The target was a RICIN domain-containing protein from Actinomycetes, and the sequence used may be one domain of it. The site lay in its surface loops, and the binder was a nanobody (VHH), numbered here sequentially along the chain rather than by an antibody scheme.

Target sequence: MAAGVLVYSHASGGRCVDIVGDKGKDGSPLEIWDCNGHNWQKWDFRSDGTARSMGLCMDIAWASTENGAVIQLAKCNGGWAQKFKVNSSHDLVNTAIGKCVDVKDTGTANGTRLQLWTCNGQDNQKWSKR

Starting nanobody: QVQLVESGGGSVQAGGSLRLSCAASGSTFSDYVFGWYRQAPGKQRELVAAINIYGRTKYADFVKGRFTISRDNAKNTVYLQMNSLKPEDTAVYYCKAILVFGVTPDGPGIYWGQGTQVTVSS

Structure prediction before any mutation:
Amino acid sequence: MAAGVLVYSHASGGRCVDIVGDKGKDGSPLEIWDCNGHNWQKWDFRSDGTARSMGLCMDIAWASTENGAVIQLAKCNGGWAQKFKVNSSHDLVNTAIGKCVDVKDTGTANGTRLQLWTCNGQDNQKWSKR
Amino acid sequence: QVQLVESGGGSVQAGGSLRLSCAASGSTFSDYVFGWYRQAPGKQRELVAAINIYGRTKYADFVKGRFTISRDNAKNTVYLQMNSLKPEDTAVYYCKAILVFGVTPDGPGIYWGQGTQVTVSS
């Protein structure tokens, strides 16, 4: 089975979705970081709608629906807050609520955190798989 | 699909304590993330504390260890124990529930209680 794909930002620098702390720990925030191909940057987009890394799921913290909610790694639980896809418009979207994974404050630097935000078409909300 | 009723509010002197309760009726209490929010006159509603389906908690920075959220799945009740109360804690406190599993045609199930007033005197 493939080890997963890198998910890179269309914003300047082309950085990858990365797990803060580089370990598969429940509750770890997600960030952008220089693409390095390590397991904590590899995501398996499953047919059940989850995006998984290191055996855990991409998750909207606390099942929040609000702009600014933390995007994190969490134990897979089957809930709607863990349903994500990259659509044909390059949005990384939570499919239950139609909001986008957003690089906070339009930042491009290593360590910039990811958040949930109303989809607005800006490059800090655009992603591709490689 | 869940109804939430807050209680336990009232007036107290600064430094005092109150325990708020949020009784949930309807389906499957254990499938909800709960939160306590507050709104003072002229201010926006703000998160105070949240508790997830596994019992993990988080708190707003202003809480500074003074409040504790908990849930009792046997009694279908969420609590907010508030200690060392300050006048700036005066607000209407609301219970919020978010259903984790499944969605309605209008999106995730989100439910609010009616609120309970907390007043802290100097």

At the start, the binder's V33 in CDR1 and A50 and K58 in CDR2 rested on the target's W62, while CDR3 lay along the target's A63, N77 to W80, and I97. All structures and outcomes here were computed, and none was checked by experiment. Each design was built on the best one so far, the incumbent, and compared with it. Mutated positions always belong to the binder.

The first design combined A to Y at position 50, N to Y at 52, L to M at 99 and G to L at 102. Predicted binding was far weaker, and no reliable complex emerged. A50 and N52 had sat by the target's W62, and L99 and G102 by its W80. Added bulk may have crowded these tryptophans, but no single mutation could be blamed.

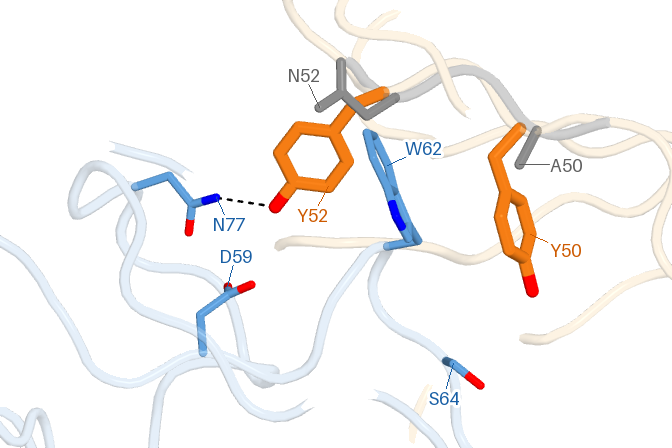
N to Y at position 52 and A to Y at 50 near the target's D59, W62, S64 and N77, with old side chains gray, new ones orange and target residues blue. Throughout, dashed lines are the polar contacts of just the one model drawn; some don't hold up in repeat predictions, and the text doesn't count them.

P to E at position 108, in CDR3, was strongly disfavored by the calculation. The proline had packed against the target's W80 and I97, and with glutamate the binder found no settled placement. A charge probably suited that nonpolar patch poorly, and the loop may also have needed proline's rigidity.

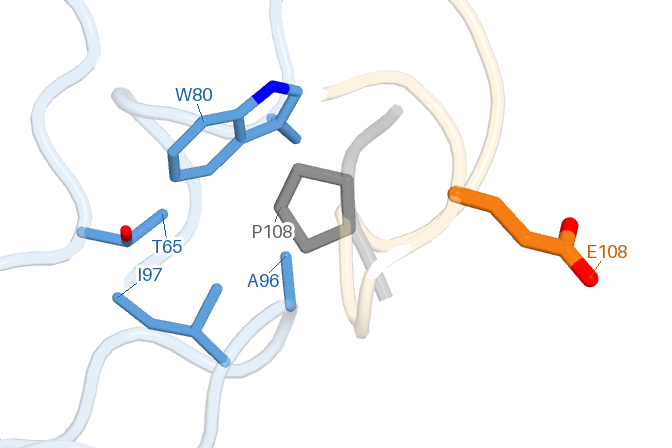
P to E at position 108, laid onto the earlier design's pose, with the target's T65, W80, A96 and I97.

With V to Y at position 100, predicted affinity was much lower. The valine had made a main-chain to main-chain hydrogen bond with the target's W80, whereas the variant could not be placed with confidence. Tyrosine offers the same backbone groups, so its large ring may have kept the chains from approaching closely.

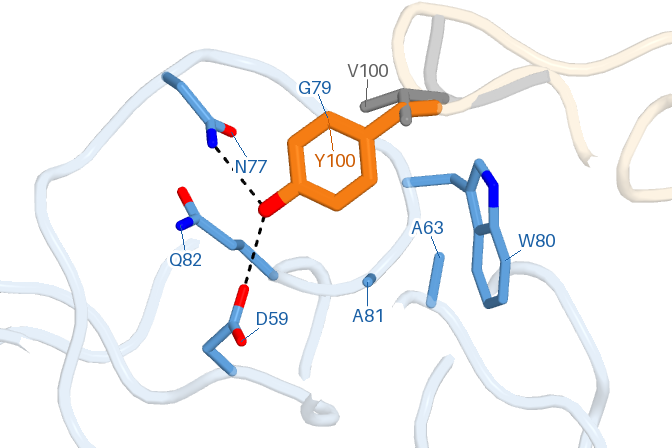
V to Y at position 100, with target residues including A63, N77, G79 and W80.

Another design carried Y to R at position 54, I to Q at 98, G to L at 102 and P to K at 108. It was predicted to bind far more weakly, and its pose was uncertain. Y54 and G102 had only grazed the target, but I98 had packed on its A63, and P108 on its W80 and I97. Making those nonpolar contacts polar was a plausible cause, though the mutations were not separated.

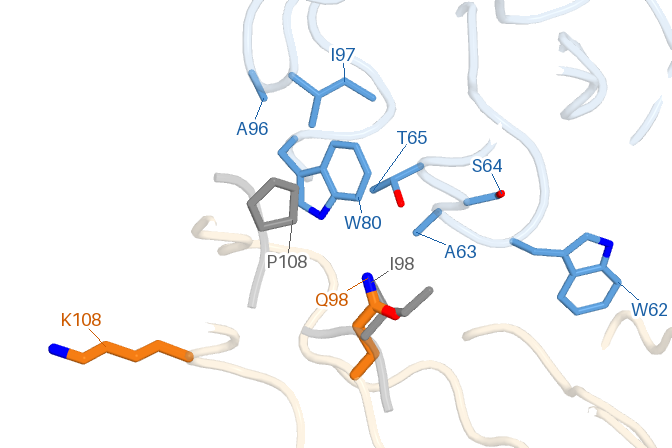
I to Q at position 98 and P to K at 108, with target residues including A63, W80 and I97.

Changing V to F at position 103 made predicted binding weaker. Like the valine, the phenylalanine lay against the target's W80, and it also reached A96. The wider contact did not explain the loss, though fitting the ring may have strained CDR3.

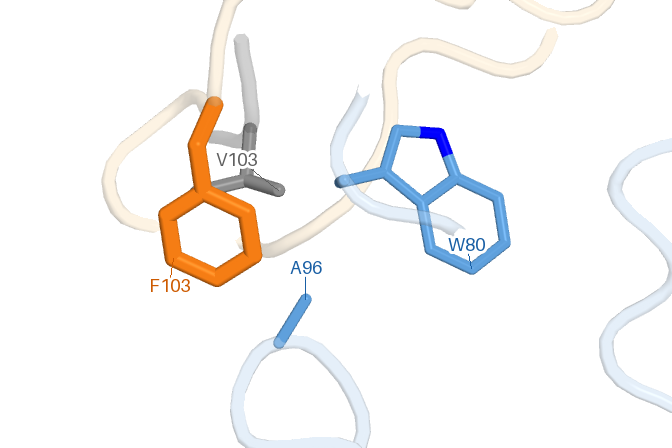
V to F at position 103, with the target's W80 and A96.

G to W at position 102 was disfavored by the calculation. Both residues merely brushed the target's W80, so the large ring added little packing. The binder's V100 gained a backbone hydrogen bond to W80, and the contacts left the decline unexplained.

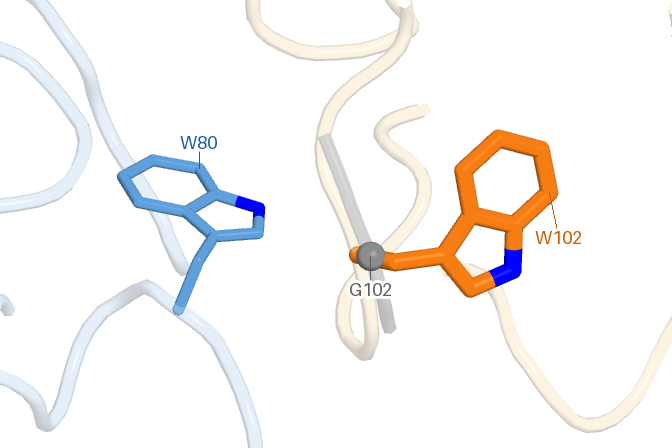
G to W at position 102, beside the target's W80.

For V to R at position 100, predicted binding was far weaker. No trustworthy pose remained to show the valine's backbone pairing with the target's W80. Since arginine and tyrosine differ in chemistry but are both much longer than valine, lack of room was the likeliest shared cause.

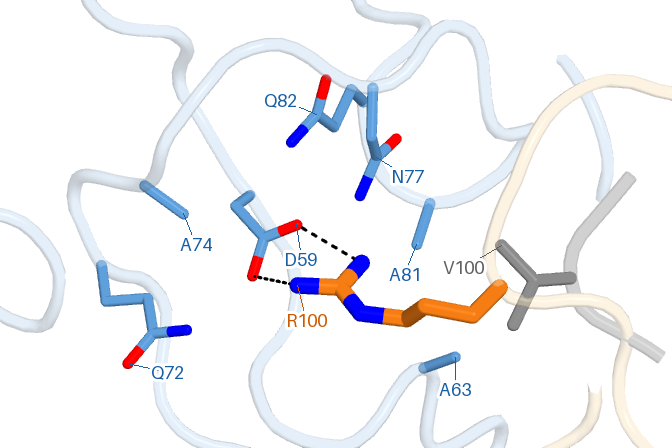
V to R at position 100, with target residues including D59, A63, N77 and Q82.

F to Y at position 101 left predicted affinity about the same. The phenylalanine had covered the target's N77, G78 and G79. Tyrosine stayed on the glycines, whose exposed backbone suits a flat ring, and hydrogen-bonded to the main chain of N77. That bond may only have repaid the cost of taking the hydroxyl out of water, and F101 was kept.

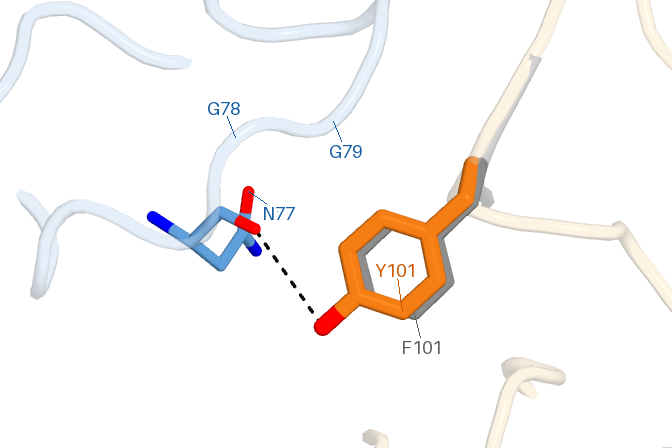
F to Y at position 101, with the target's N77, G78 and G79.

A design with Y to L at position 54, R to L at 56, I to T at 98 and L to M at 99 was predicted to bind more weakly. Position 54 lost its light touch on the target's N77, and position 56 traded a salt bridge with D26 for marginal contact with W62. T98 only skimmed A63 and W80, while M99 kept the backbone bond to W80. The binder's V33 also came away from W62. Thinner packing may have been responsible, but the cost could not be assigned to one mutation.

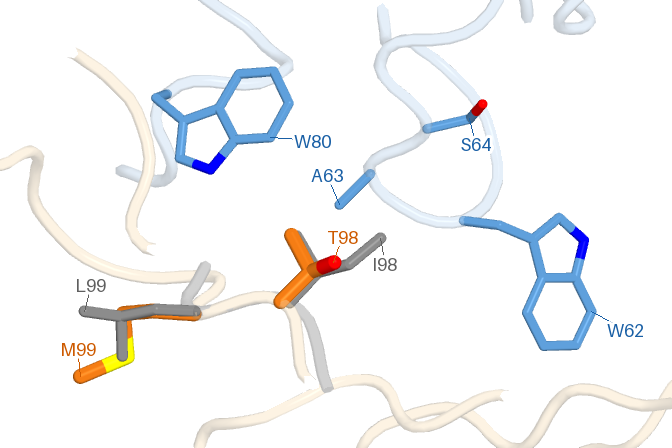
I to T at position 98 and L to M at 99, with the target's W62, A63, S64 and W80.

With L to N at position 99, predicted binding was stronger, and this design became the incumbent. Both residues bonded to the target's W80 through the backbone, and neighbouring V100 gained a further backbone hydrogen bond to it. Asparagine may have helped indirectly by shaping the loop. That extra bond had also appeared with tryptophan at 102, however, so it was no guarantee of improvement.

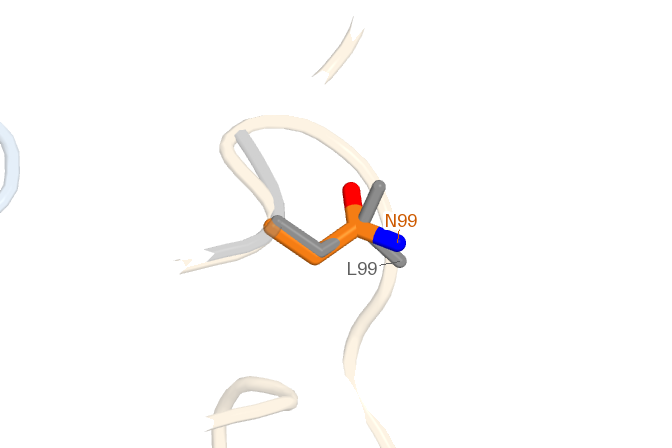
L to N at position 99, with no target residue close enough to be drawn.

I to A at position 51, in CDR2, made no real difference to predicted binding. Either residue was only at the fringe of the target's W62, suggesting that this side chain contributed little to the interface. I51 stayed.

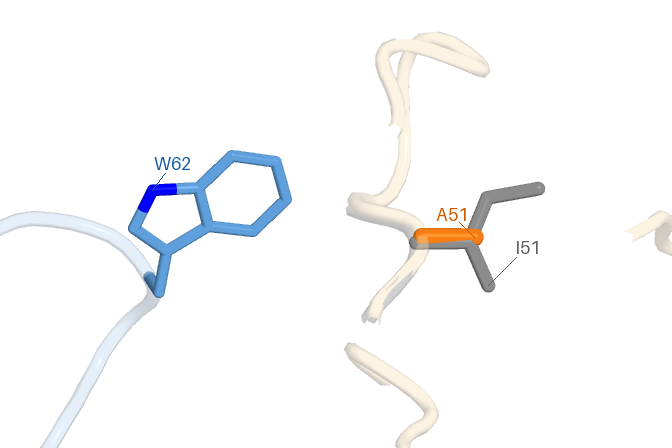
I to A at position 51, with the target's W62.

N to Y at position 52, this time alone, gave much lower predicted affinity. In the incumbent the asparagine packed against the target's W62, and tyrosine left the complex without a dependable pose. The space there was probably too tight for a ring, which may also have contributed to the first design's result.

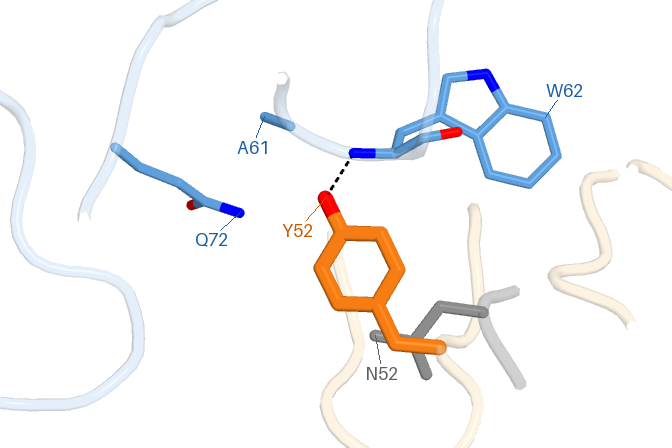
N to Y at position 52, with the target's A61, W62 and Q72.

A to L at position 50 was favored by the calculation and joined N99 in the incumbent. Alanine and leucine both packed on the target's W62, but the larger aliphatic side chain presumably covered the indole ring more fully. Tyrosine had been tried here only alongside the mutation at 52 and others, so the size limit remained unknown.

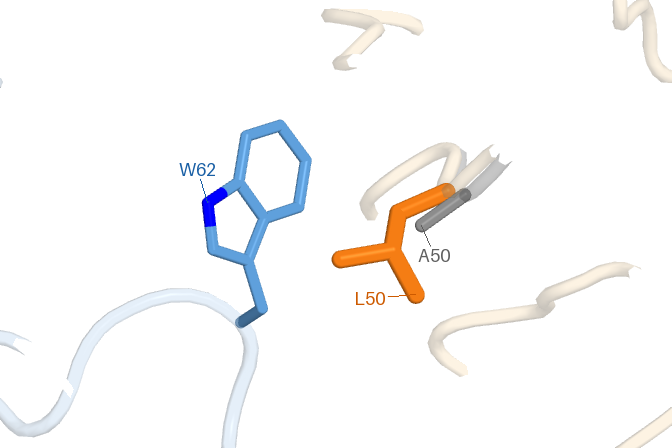
A to L at position 50, beside the target's W62.

After I to L at position 110, in CDR3, predicted affinity was essentially unchanged. Leucine made looser contact with the target's T65 than isoleucine had, while the binder's P108 moved against that threonine. The shifts may have cancelled, and I110 was retained.

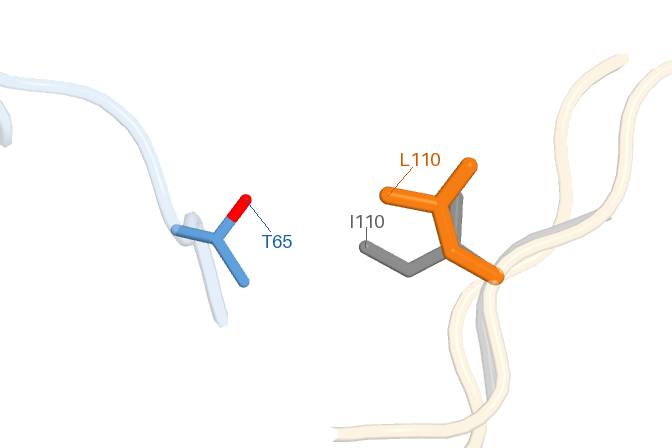
I to L at position 110, with the target's T65.

The calculation was indifferent to N to D at position 99. The backbone hydrogen bond to the target's W80 persisted, consistent with a position that took a small polar residue whether charged or not. The incumbent kept N99.

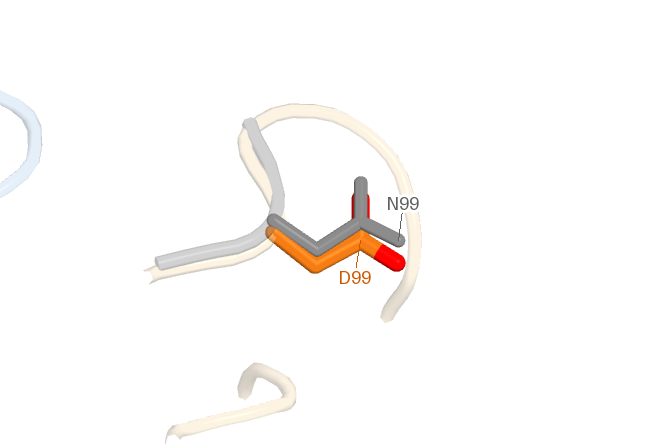
N to D at position 99, with no target residue near enough to be shown.

A design combining R to D at position 56, G to D at 102, T to S at 104 and G to R at 109 was predicted to bind more tightly and became the incumbent. Position 56 gave up its salt bridge with the target's D26 and packed on W62 instead. D102 still only brushed W80, and positions 104 and 109 had no lasting target contact before or after. Within CDR3, I98 shifted from the target's A63 to W80, P108 reached A96, and V103 left W80. This repacking may have produced the gain, but no single mutation could be credited.

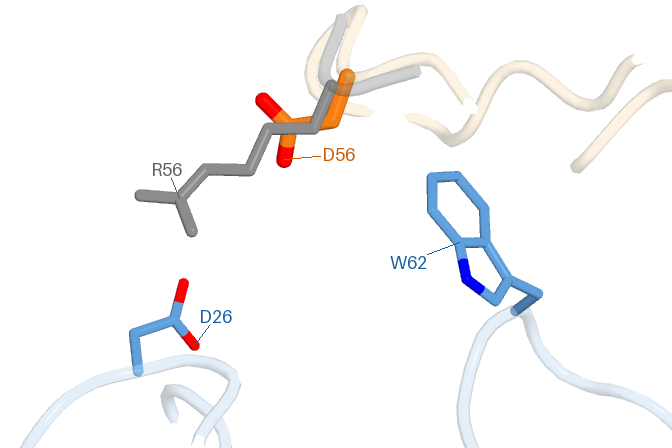
R to D at position 56, with the target's D26 and W62.

That design was the best overall, with a confidently modelled interface and far stronger predicted binding than the start. It carried L50, D56, N99, D102, S104 and R109.

Final nanobody: QVQLVESGGGSVQAGGSLRLSCAASGSTFSDYVFGWYRQAPGKQRELVALINIYGDTKYADFVKGRFTISRDNAKNTVYLQMNSLKPEDTAVYYCKAINVFDVSPDGPRIYWGQGTQVTVSS

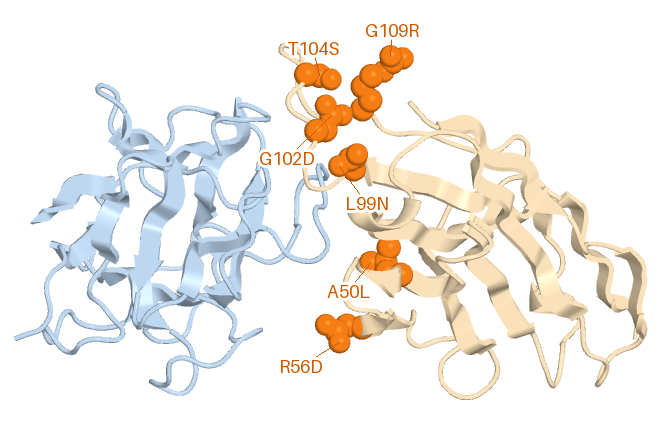
The whole final complex, with the target pale blue, the binder pale orange and side chains that differ from the start as orange spheres.

Overall, the predictions favored a binder that gripped the target's two tryptophans. W62 was surrounded by the binder's V33, L50, N52, D56 and K58, with leucine preferred over alanine at 50 and compact asparagine over tyrosine at 52. The salt bridge to the target's D26 was dispensable.

W80 was held by backbone hydrogen bonds from binder positions 99 and 100 and by nonpolar packing from I98 and P108, the proline also covering the target's A96 and I97. The calculation favored a small polar residue at 99, valine at 100, either aromatic ring tried at 101 over the target's G78 and G79, and isoleucine or leucine at 110 near its T65. It argued against long or bulky side chains at 52 and 100, aromatic rings at 102 and 103, and a charged replacement for the proline at 108.